# Nanobody edits at a helical surface of a CdiI domain protein

The binder covered a largely helical patch on the CdiI immunity protein domain-containing protein of *Actinokineospora globicatena*, where arginines and a phenylalanine lay among acidic side chains and adjoining loops. All structures and outcomes were computed rather than measured, so every effect on binding is a prediction.

Target sequence: MSAADDLDTDLGLVRDFLVEHYRDEPSDDRAATRALDRFNENPPRTARIALAFRRVIDAELPEGDLQRLAFSCTGRDLLTDDDARAYLEHVFEANLFDLAIDDIED

Starting nanobody (VHH): QVQLVESGGGLVQAGGSLRLSCAASRSIDNLIDMGWYRQAPGKQRELVADIAVDGRTLYADSVKGRFTIARDNAKNTAYLQMNSLKPEDTAVYYCNAMIYNSPSGNLWGQGTQVTVSS

Structure prediction before any mutation:
């Protein structure tokens, strides 16, 4: 397994993305718009971040860890792991991450 | 290894108050925020209150107006003032600290029992 596939590396990529684009921006729409502008300049990095999101959302983390990551990094009103997972799916969809992954696999 | 140590839990009558404290065993580099969570039997652990290093706070709707979180910036210590306690506040309360640059960036305390009797 490469370091890029490690869950800890994936957690770091998700954290860095959320802190950079969502923590200081209360509007989810504006956060996604600004993130897409920057990522159009680097499709391979966007795809790596998109894969990290998919893996983190689907991971079985210790109780409370997913909520803590999402809440700490975004400041959104998320109380439980279930709330956090739903929110991260929303972020995934709003940032068109499934398209970013498909573009690299061409 | 940094540990979080909770104190201040216990048994209190409904309408009473408690103050929880959460101290790191040593300073925490790259701290993002500290927060209080609670878990009653058979329920998911849920956020109660959070305070970021920049001072932003968030409270669960069920505790707004009754609970106050504060942080001592010099000591990496968080406090939870719990007023007007209700039996439904009964739970184990956990402190958490989130560390920005650590892949395993959650530090959880061991929990302190709060029991509110009617």
């Amino acid at each position: 397994m490469s370091a890029a596939d490690d869950l800890d590396t994936d957690l770091g990529l998700v954290r860095d993305f959320l802190v950079e684009h969502y923590r200081d921006e209360p509007s989810d729409d504006r956060a996604a718009t600004r993130a897409l502008d920057r990522f159009n300049e680097n499709p391979p990095r966007t795809a790596r971040i998109a894969l990290a999101f998919r893996r983190v959302i689907d991971a079985e983390l210790p109780e409370g860890d997913l909520q803590r990551l999402a809440f700490s990094c975004t400041g959104r009103d998320l109380l439980t792991d279930d709330d956090a997972r739903a929110y991260l799916e929303h972020v995934f969809e709003a940032n068109l991450f499934d398209l970013a992954i498909d573009d690299i696999e061409d | 290894q940094v540990q979080l140590v909770e104190s201040g839990g216990g048994l209190v009558q409904a309408g009473g108050s408690l103050r929880l404290s959460c101290a790191a065993s040593r300073s925490i580099d790259n701290l993002i925020d500290m927060g209080w969570y609670r878990q009653a039997p058979g329920k998911q652990r849920e956020l109660v209150a959070d305070i970021a290093v920049d001072g932003r706070t968030l409270y669960a709707d069920s505790v707004k107006g009754r609970f106050t979180i504060a942080r001592d910036n010099a000591k990496n210590t968080a406090y939870l003032q719990m007023n007007s306690l209700k039996p439904e506040d009964t739970a184990v309360y956990y402190c958490n600290a989130m560390i920005y640059n650590s892949p395993s960036g959650n530090l959880w305390g061991q929990g302190t029992q709060v029991t509110v009797s009617s």

Numbering is sequential along each chain and follows no antibody scheme. Residues belong to the binder unless identified as the target's.

The starting interface centered on target Arg68, which formed salt bridges with the binder's Asp33 and Asp50 and hydrogen bonds with Tyr37 and Asn96. Leu47 and Leu58 lay against target Phe71, while CDR3, the third binding loop, reached target Arg15. Each variant was built on and compared with the best design so far, called the working design.

## 1. G35D + N101D

With G35D + N101D in place, the binder was predicted to fall far short of the working design. Gly35 in CDR1 had only grazed target Arg68, and Asn101 in CDR3 target Arg15. Although both edits put negative charge near an arginine, the variant could not be placed reliably. One possible cause was a lack of room at position 35.

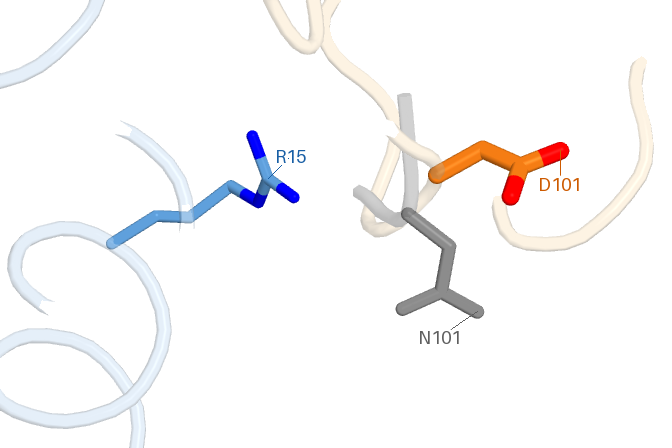
N101D beside target Arg15, with the old side chain gray, the new one orange and the target blue. In every panel, a dashed line is a polar contact in that particular model; the text counts only contacts that most of the models share.

## 2. L58I + S102N

In predicted binding, L58I + S102N against the working design gave a large advantage to the working design. Leu58 in CDR2 had rested on target Phe71, and the Ser102 backbone in CDR3 had hydrogen-bonded to target Arg15. These chemically mild edits left no dependable model, and the earlier contacts did not explain the size of the loss.

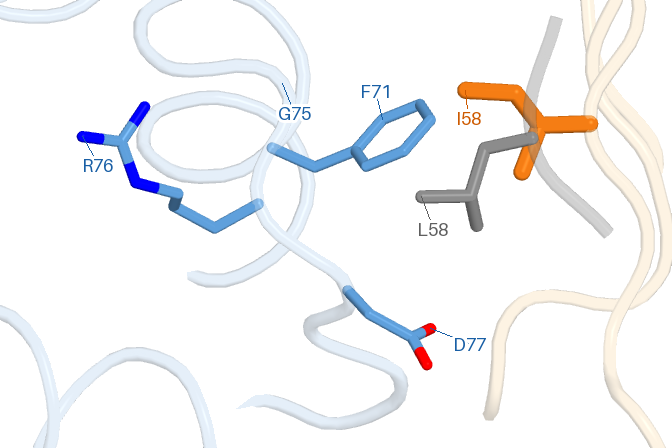
L58I near target Phe71, Gly75, Arg76 and Asp77.

## 3. N96R + Y100N

The N96R + Y100N variant showed greatly reduced predicted binding. In CDR3, Asn96 had hydrogen-bonded to target Arg68, and Tyr100 had lain against target Arg15. No convincing complex emerged. Repulsion between Arg96 and target Arg68 was a plausible cause, although the loss of the aromatic ring could also have contributed.

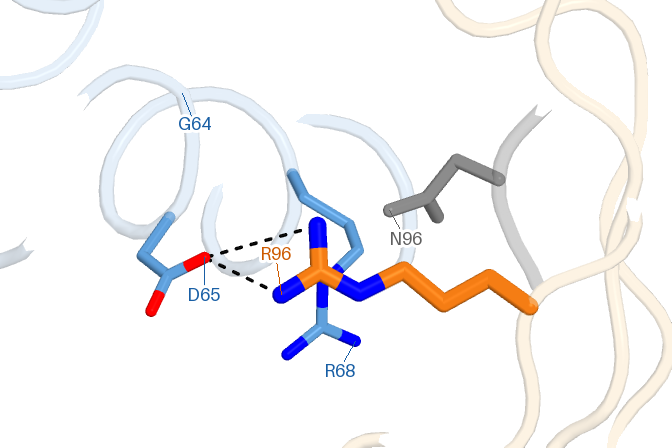
N96R near target Gly64, Asp65 and Arg68.

## 4. A52Q + L58K

With A52Q + L58K in place, the binder was predicted to outperform the working design, and both CDR2 edits were carried forward. Ala52 had made no consistent contact, whereas Gln52 reached target Phe71 and Ser72 and hydrogen-bonded to the phenylalanine's backbone. Lys58 kept leucine's contact with target Phe71, touched target Gln67, formed a salt bridge with target Asp77 and hydrogen-bonded to the backbone of target Leu78.

Both longer side chains apparently combined packing along their stems with polar bonding at their tips. The binder also shifted: Ile32 met target Arg15, Tyr37 exchanged a hydrogen bond to target Gln67 for one to target Asp65, and Glu46 came near the like charge of target Glu63. Neither edit could be credited alone.

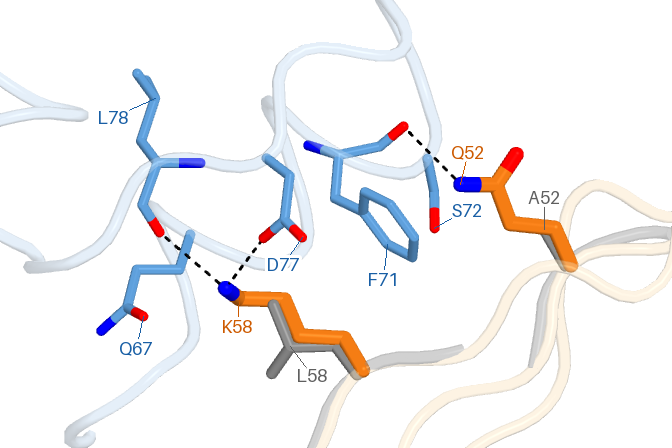
A52Q + L58K with target Gln67, Phe71, Ser72, Asp77 and Leu78, the old binder superimposed on the new pose.

## 5. I32L + G35L

Between I32L + G35L and the working design, computed binding strongly favored the working design. In CDR1, Ile32 had nestled among target Arg15, Val19 and Ser72, while Gly35 had skimmed target Arg68. The variant's placement was uncertain. Since aspartate at position 35 had also accompanied a large loss, crowding there was a reasonable inference.

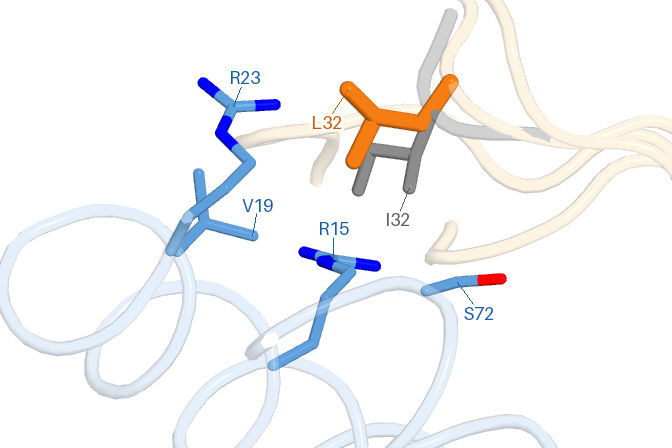
I32L near target Arg15, Val19 and Ser72, with the variant superimposed on the earlier pose.

## 6. N101V + G105P

The N101V + G105P variant showed reduced predicted binding. The CDR3 backbone had hydrogen-bonded to target Asp16 at Asn101 and to target Arg15 at Gly105. Val101 merely brushed those residues, and Pro105 leaned on target Asp8. Branched valine or rigid proline may have disfavored the loop shape that allowed those bonds.

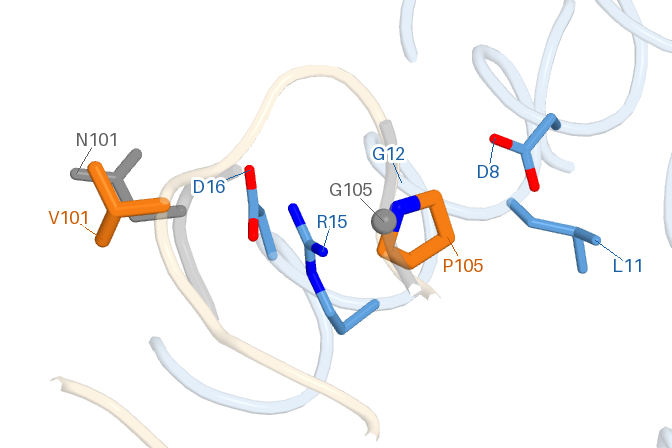
N101V + G105P near target Asp8, Arg15 and Asp16.

## 7. S102D + G105I

Carrying S102D + G105I, the binder was predicted to underperform the working design by a wide margin. Ser102 and Gly105 had both held target Arg15 through the CDR3 backbone, and the variant found no well-defined position. As with proline, replacing the flexible Gly105 may have distorted the loop, outweighing any attraction between aspartate and arginine.

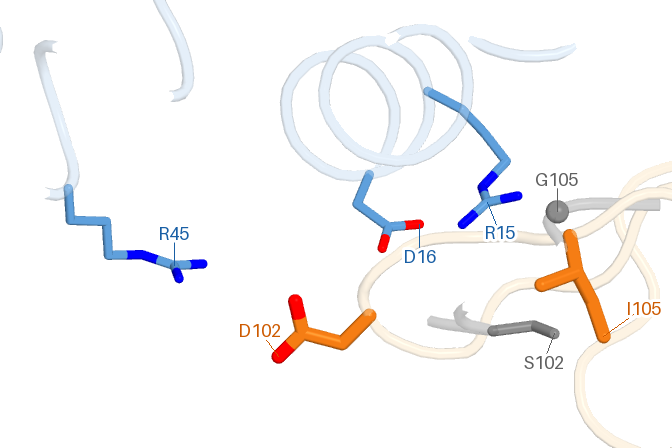
S102D + G105I near target Arg15 and Asp16, with the variant superimposed on the earlier pose.

## 8. Y100H + N106W

For Y100H + N106W against the working design, the predicted advantage went to the variant, and both CDR3 edits were carried forward. His100 retained tyrosine's contact with target Val19, added target Asp16 and hydrogen-bonded to target Glu20. Asn106 had scarcely reached target Arg15 and Arg68, whereas Trp106 settled against target Leu11, Asp65, Arg68 and Leu69.

The broad indole probably buried nonpolar surface, while histidine offered a hydrogen-bond donor to an acidic patch. Their contributions were not separated. Elsewhere, Met98 gained contact with target Cys73, and backbone hydrogen bonds newly linked Ser104 to target Arg15 and Gly105 to target Asp8.

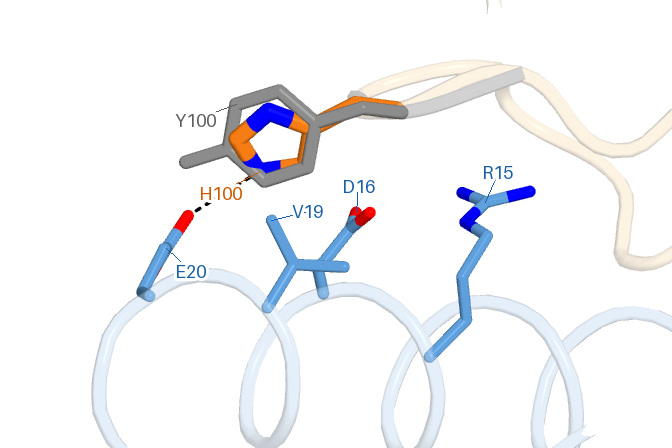
Y100H with target Arg15, Asp16, Val19 and Glu20.

## 9. I32D + Q52M

The I32D + Q52M variant showed much weaker computed binding. Aspartate put a charge where Ile32 had contacted target Arg15, Val19 and Ser72, and methionine lacked the amide with which Gln52 had bonded to the backbone of target Phe71. Either change could have been costly, but no reliable structure was available to distinguish them.

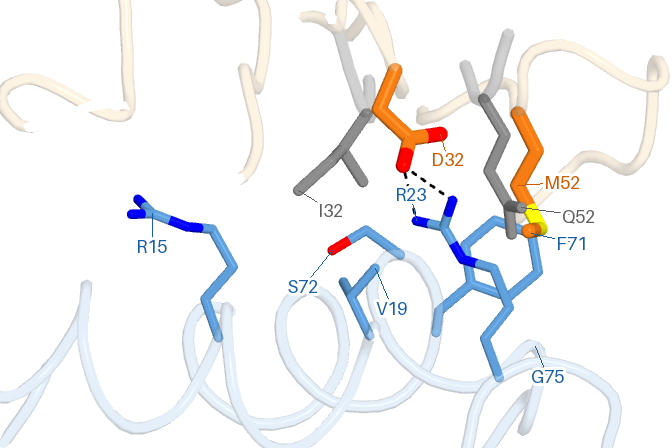
I32D + Q52M near target Arg15, Val19, Phe71 and Ser72.

## 10. I32G + H100N

With I32G + H100N in place, the binder was expected to bind far less well than the working design. Ile32 and His100 had both touched target Val19, and the histidine had hydrogen-bonded to target Glu20. The new contacts could not be established, but the smaller residues may have left this helix poorly covered.

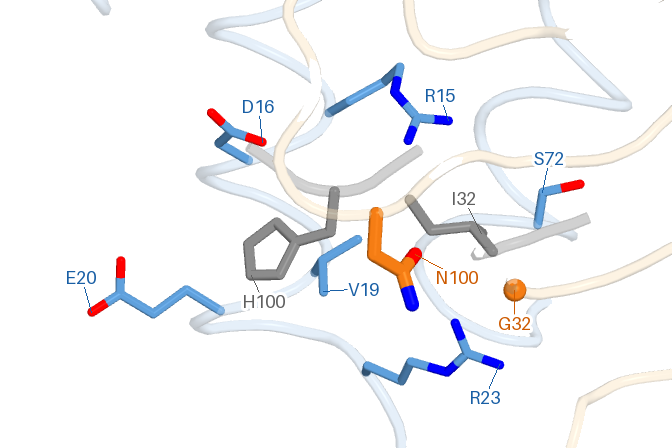
I32G + H100N near target Arg15, Val19, Glu20 and Ser72.

## 11. T57S + S104N

In predicted binding, T57S + S104N against the working design was roughly a tie, and the edits were not kept. Position 57 in CDR2 remained at the fringe of target Phe71. Asn104 preserved the backbone hydrogen bond to target Arg15 and added contact with target Asp8. That gain may have been offset at target Arg68, which lost its packing with Tyr37 and its salt bridge with Asp50.

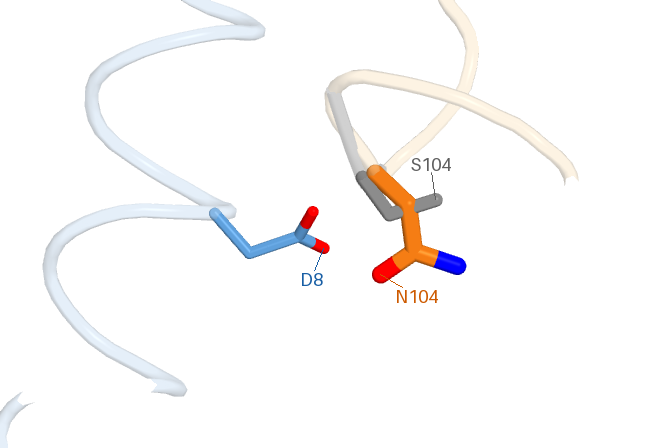
S104N beside target Asp8.

## 12. D33W + T57S

The D33W + T57S variant showed sharply reduced predicted binding. Asp33 in CDR1 had paired with target Arg68 and hydrogen-bonded to target Ser72, whereas Thr57 was peripheral. No credible arrangement was found. Because T57S had been tolerated in variant 11, the likelier cause was the exchange of a small, central acid for bulky tryptophan.

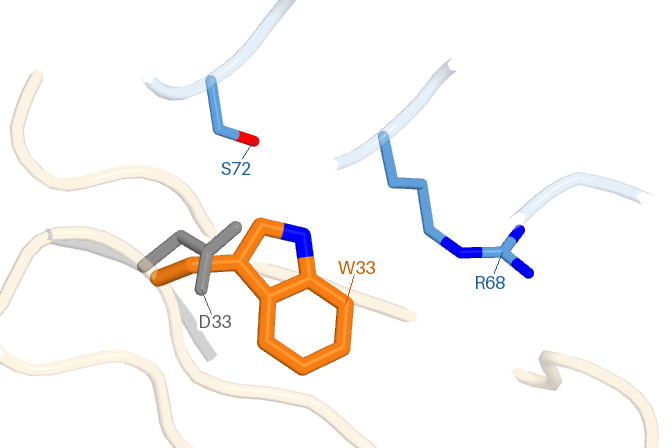
D33W beside target Arg68 and Ser72.

## 13. D33N + S104G

With D33N + S104G in place, the binder was predicted to underperform the working design. Asn33 hydrogen-bonded to target Arg68 and Ser72 but could not form a salt bridge, while Gly104 kept the backbone bond to target Arg15. Gln52 moved its hydrogen bond from target Phe71 to target Ser72, and Met98 lost contact with target Arg68. The missing charge, a looser CDR3 or both may have been responsible.

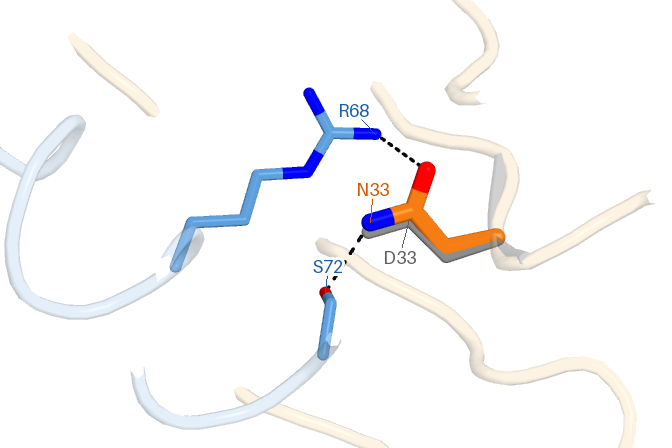
D33N beside target Arg68 and Ser72.

## 14. K58L + M98W

Comparing K58L + M98W with the working design, modelled binding heavily favored the working design. Leucine could not reproduce the polar bonds from Lys58 to target Asp77 and Leu78. In CDR3, flexible Met98 had fitted among target Arg15, Arg68, Leu69 and Cys73, a space possibly too tight for tryptophan. The complex was too uncertain to confirm either explanation.

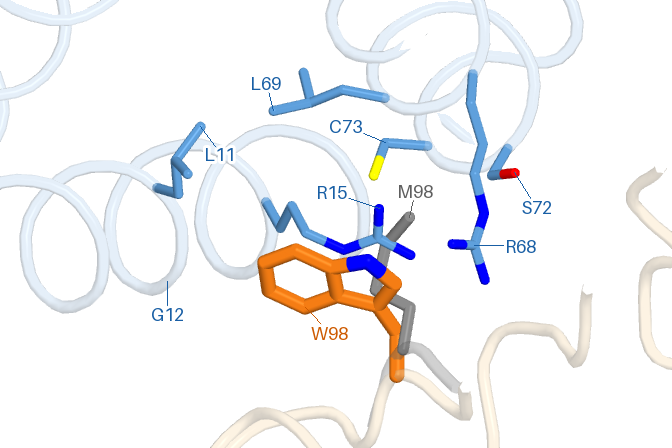
M98W among target Arg15, Arg68, Leu69 and Cys73.

## 15. R56S + K58L

The R56S + K58L variant showed far poorer predicted binding and had no settled orientation. Arg56 had made only glancing contact with target Phe71 and Gly75, so the loss of the Lys58 salt bridge to target Asp77 was the more evident explanation. However, both edits removed positive charge from CDR2, which may have mattered against this acidic protein.

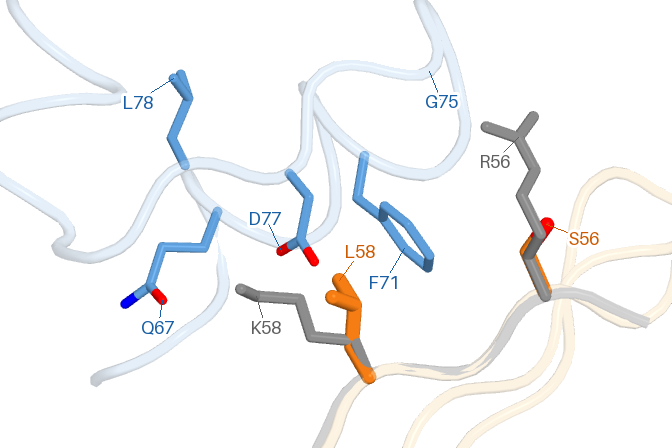
R56S + K58L near target Phe71, Gly75 and Asp77, with the variant superimposed on the earlier pose.

## 16. D50S + H100I

With D50S + H100I in place, the binder was predicted to roughly match the working design, which was retained. Ser50 in CDR2 still touched target Arg68 but lost aspartate's salt bridge and its hydrogen bond to target Ser72. Of histidine's partners, Ile100 kept only target Val19. Tyr37 also disengaged from target Arg68. The contacts did not explain why these losses cost so little.

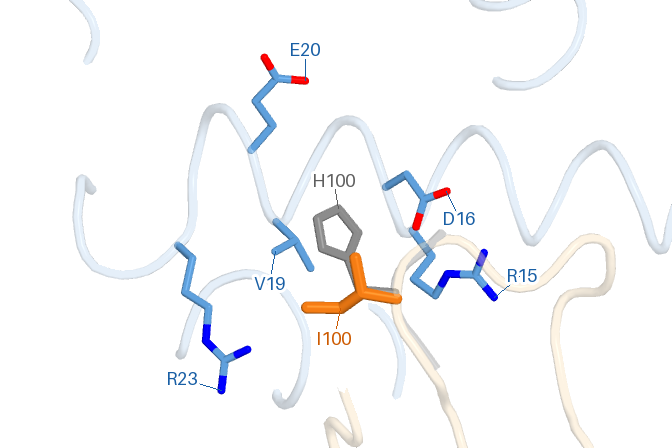
H100I near target Asp16, Val19 and Glu20.

## 17. D33F + I99L

For D33F + I99L against the working design, a large predicted advantage lay with the working design. Phe33 rested against target Arg68 and Ser72 without aspartate's salt bridge or hydrogen bond, and Ile32 lost contact with target Val19. In CDR3, Leu99 preserved the backbone bond to target Arg15, suggesting that position 33 accounted for more of the loss.

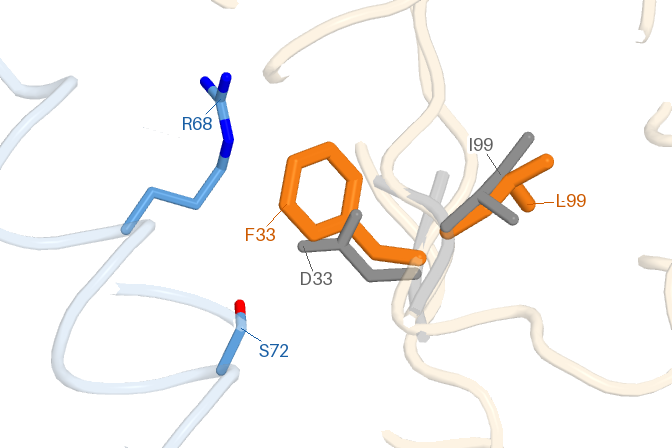
D33F + I99L with target Arg68 and Ser72.

## 18. D33N + D50W

The D33N + D50W variant showed essentially unchanged predicted binding and was not adopted. Neither position could now form a salt bridge with target Arg68. Instead, Asn33 hydrogen-bonded to target Arg68 and Ser72, and Trp50 covered both along with target Phe71. Aromatic packing may have compensated for the lost charge, helped by new hydrogen bonds from Gln52 to target Ser72 and from the Trp106 backbone to target Asp8.

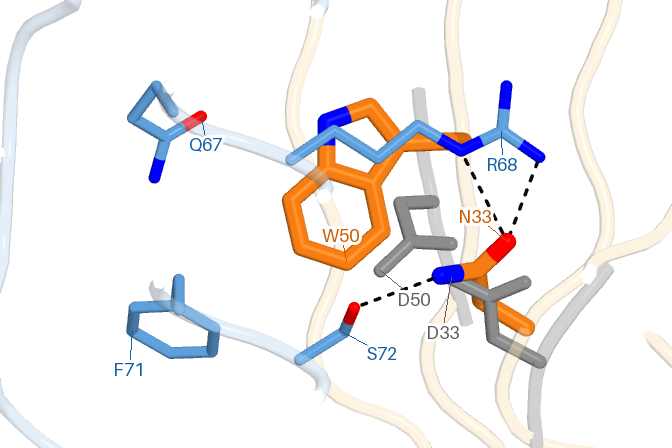
D33N + D50W with target Gln67, Arg68, Phe71 and Ser72.

## 19. I32F + D33F

With I32F + D33F in place, the binder was predicted to trail far behind the working design. Adjacent rings replaced the isoleucine that had fitted against target Arg15 and Val19 and the aspartate that had bonded to target Arg68 and Ser72. No trustworthy complex resulted, plausibly because CDR1 had become crowded and lost its polar anchor.

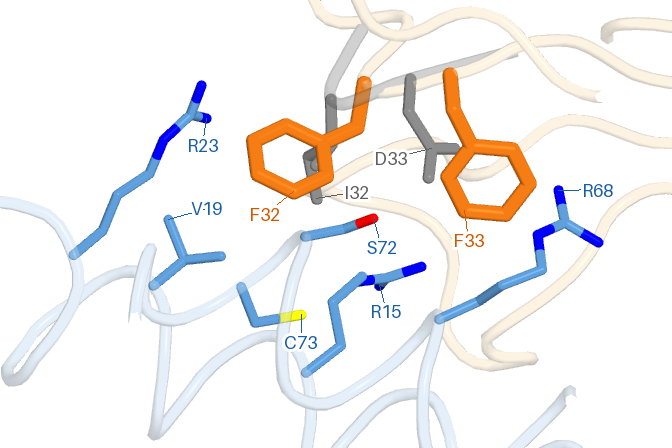
I32F + D33F near target Arg15, Val19, Arg68 and Ser72.

## The final design

The best design overall was variant 8, carrying A52Q + L58K + Y100H + N106W. It was predicted to bind far better than the starting nanobody, and its interface was modelled with moderate confidence.

Final sequence: QVQLVESGGGLVQAGGSLRLSCAASRSIDNLIDMGWYRQAPGKQRELVADIQVDGRTKYADSVKGRFTIARDNAKNTAYLQMNSLKPEDTAVYYCNAMIHNSPSGWLWGQGTQVTVSS

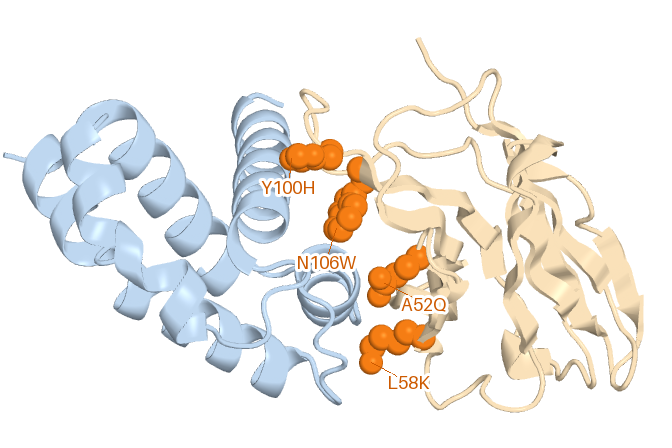
The final complex, with the target pale blue, the binder pale orange and side chains that differ from the start as orange spheres.

## What the predictions favor for this target

At the center, the predictions favored a polar setting for target Arg68 and Ser72, supplied by Asp33, Tyr37, Asp50 and Asn96. Position 33 appeared to need a small hydrogen-bonding side chain, preferably aspartate, since asparagine broke even only alongside Trp50. Position 50 was more permissive, with serine and tryptophan each appearing in a tie.

On one flank, they favored long side chains with polar tips, Gln52 and Lys58, covering target Phe71 and reaching toward target Asp77. On the other, they favored a large aromatic at position 106 against target Leu11 and Leu69, together with His100 over target Val19, although Ile100 was tolerated alongside Ser50. Nonpolar Ile32 and Met98 spanned the helices, and a CDR3 retaining Gly105 offered its backbone to target Asp8, Arg15 and Asp16.

The predictions disfavored variants with aromatics at position 33, replacements of Ile32, Gly35, Ser102 or Gly105, arginine at 96, tryptophan at 98, asparagine at 100 or a return to leucine at 58. Because every edit was tested with a partner, these single-position preferences remain inferences.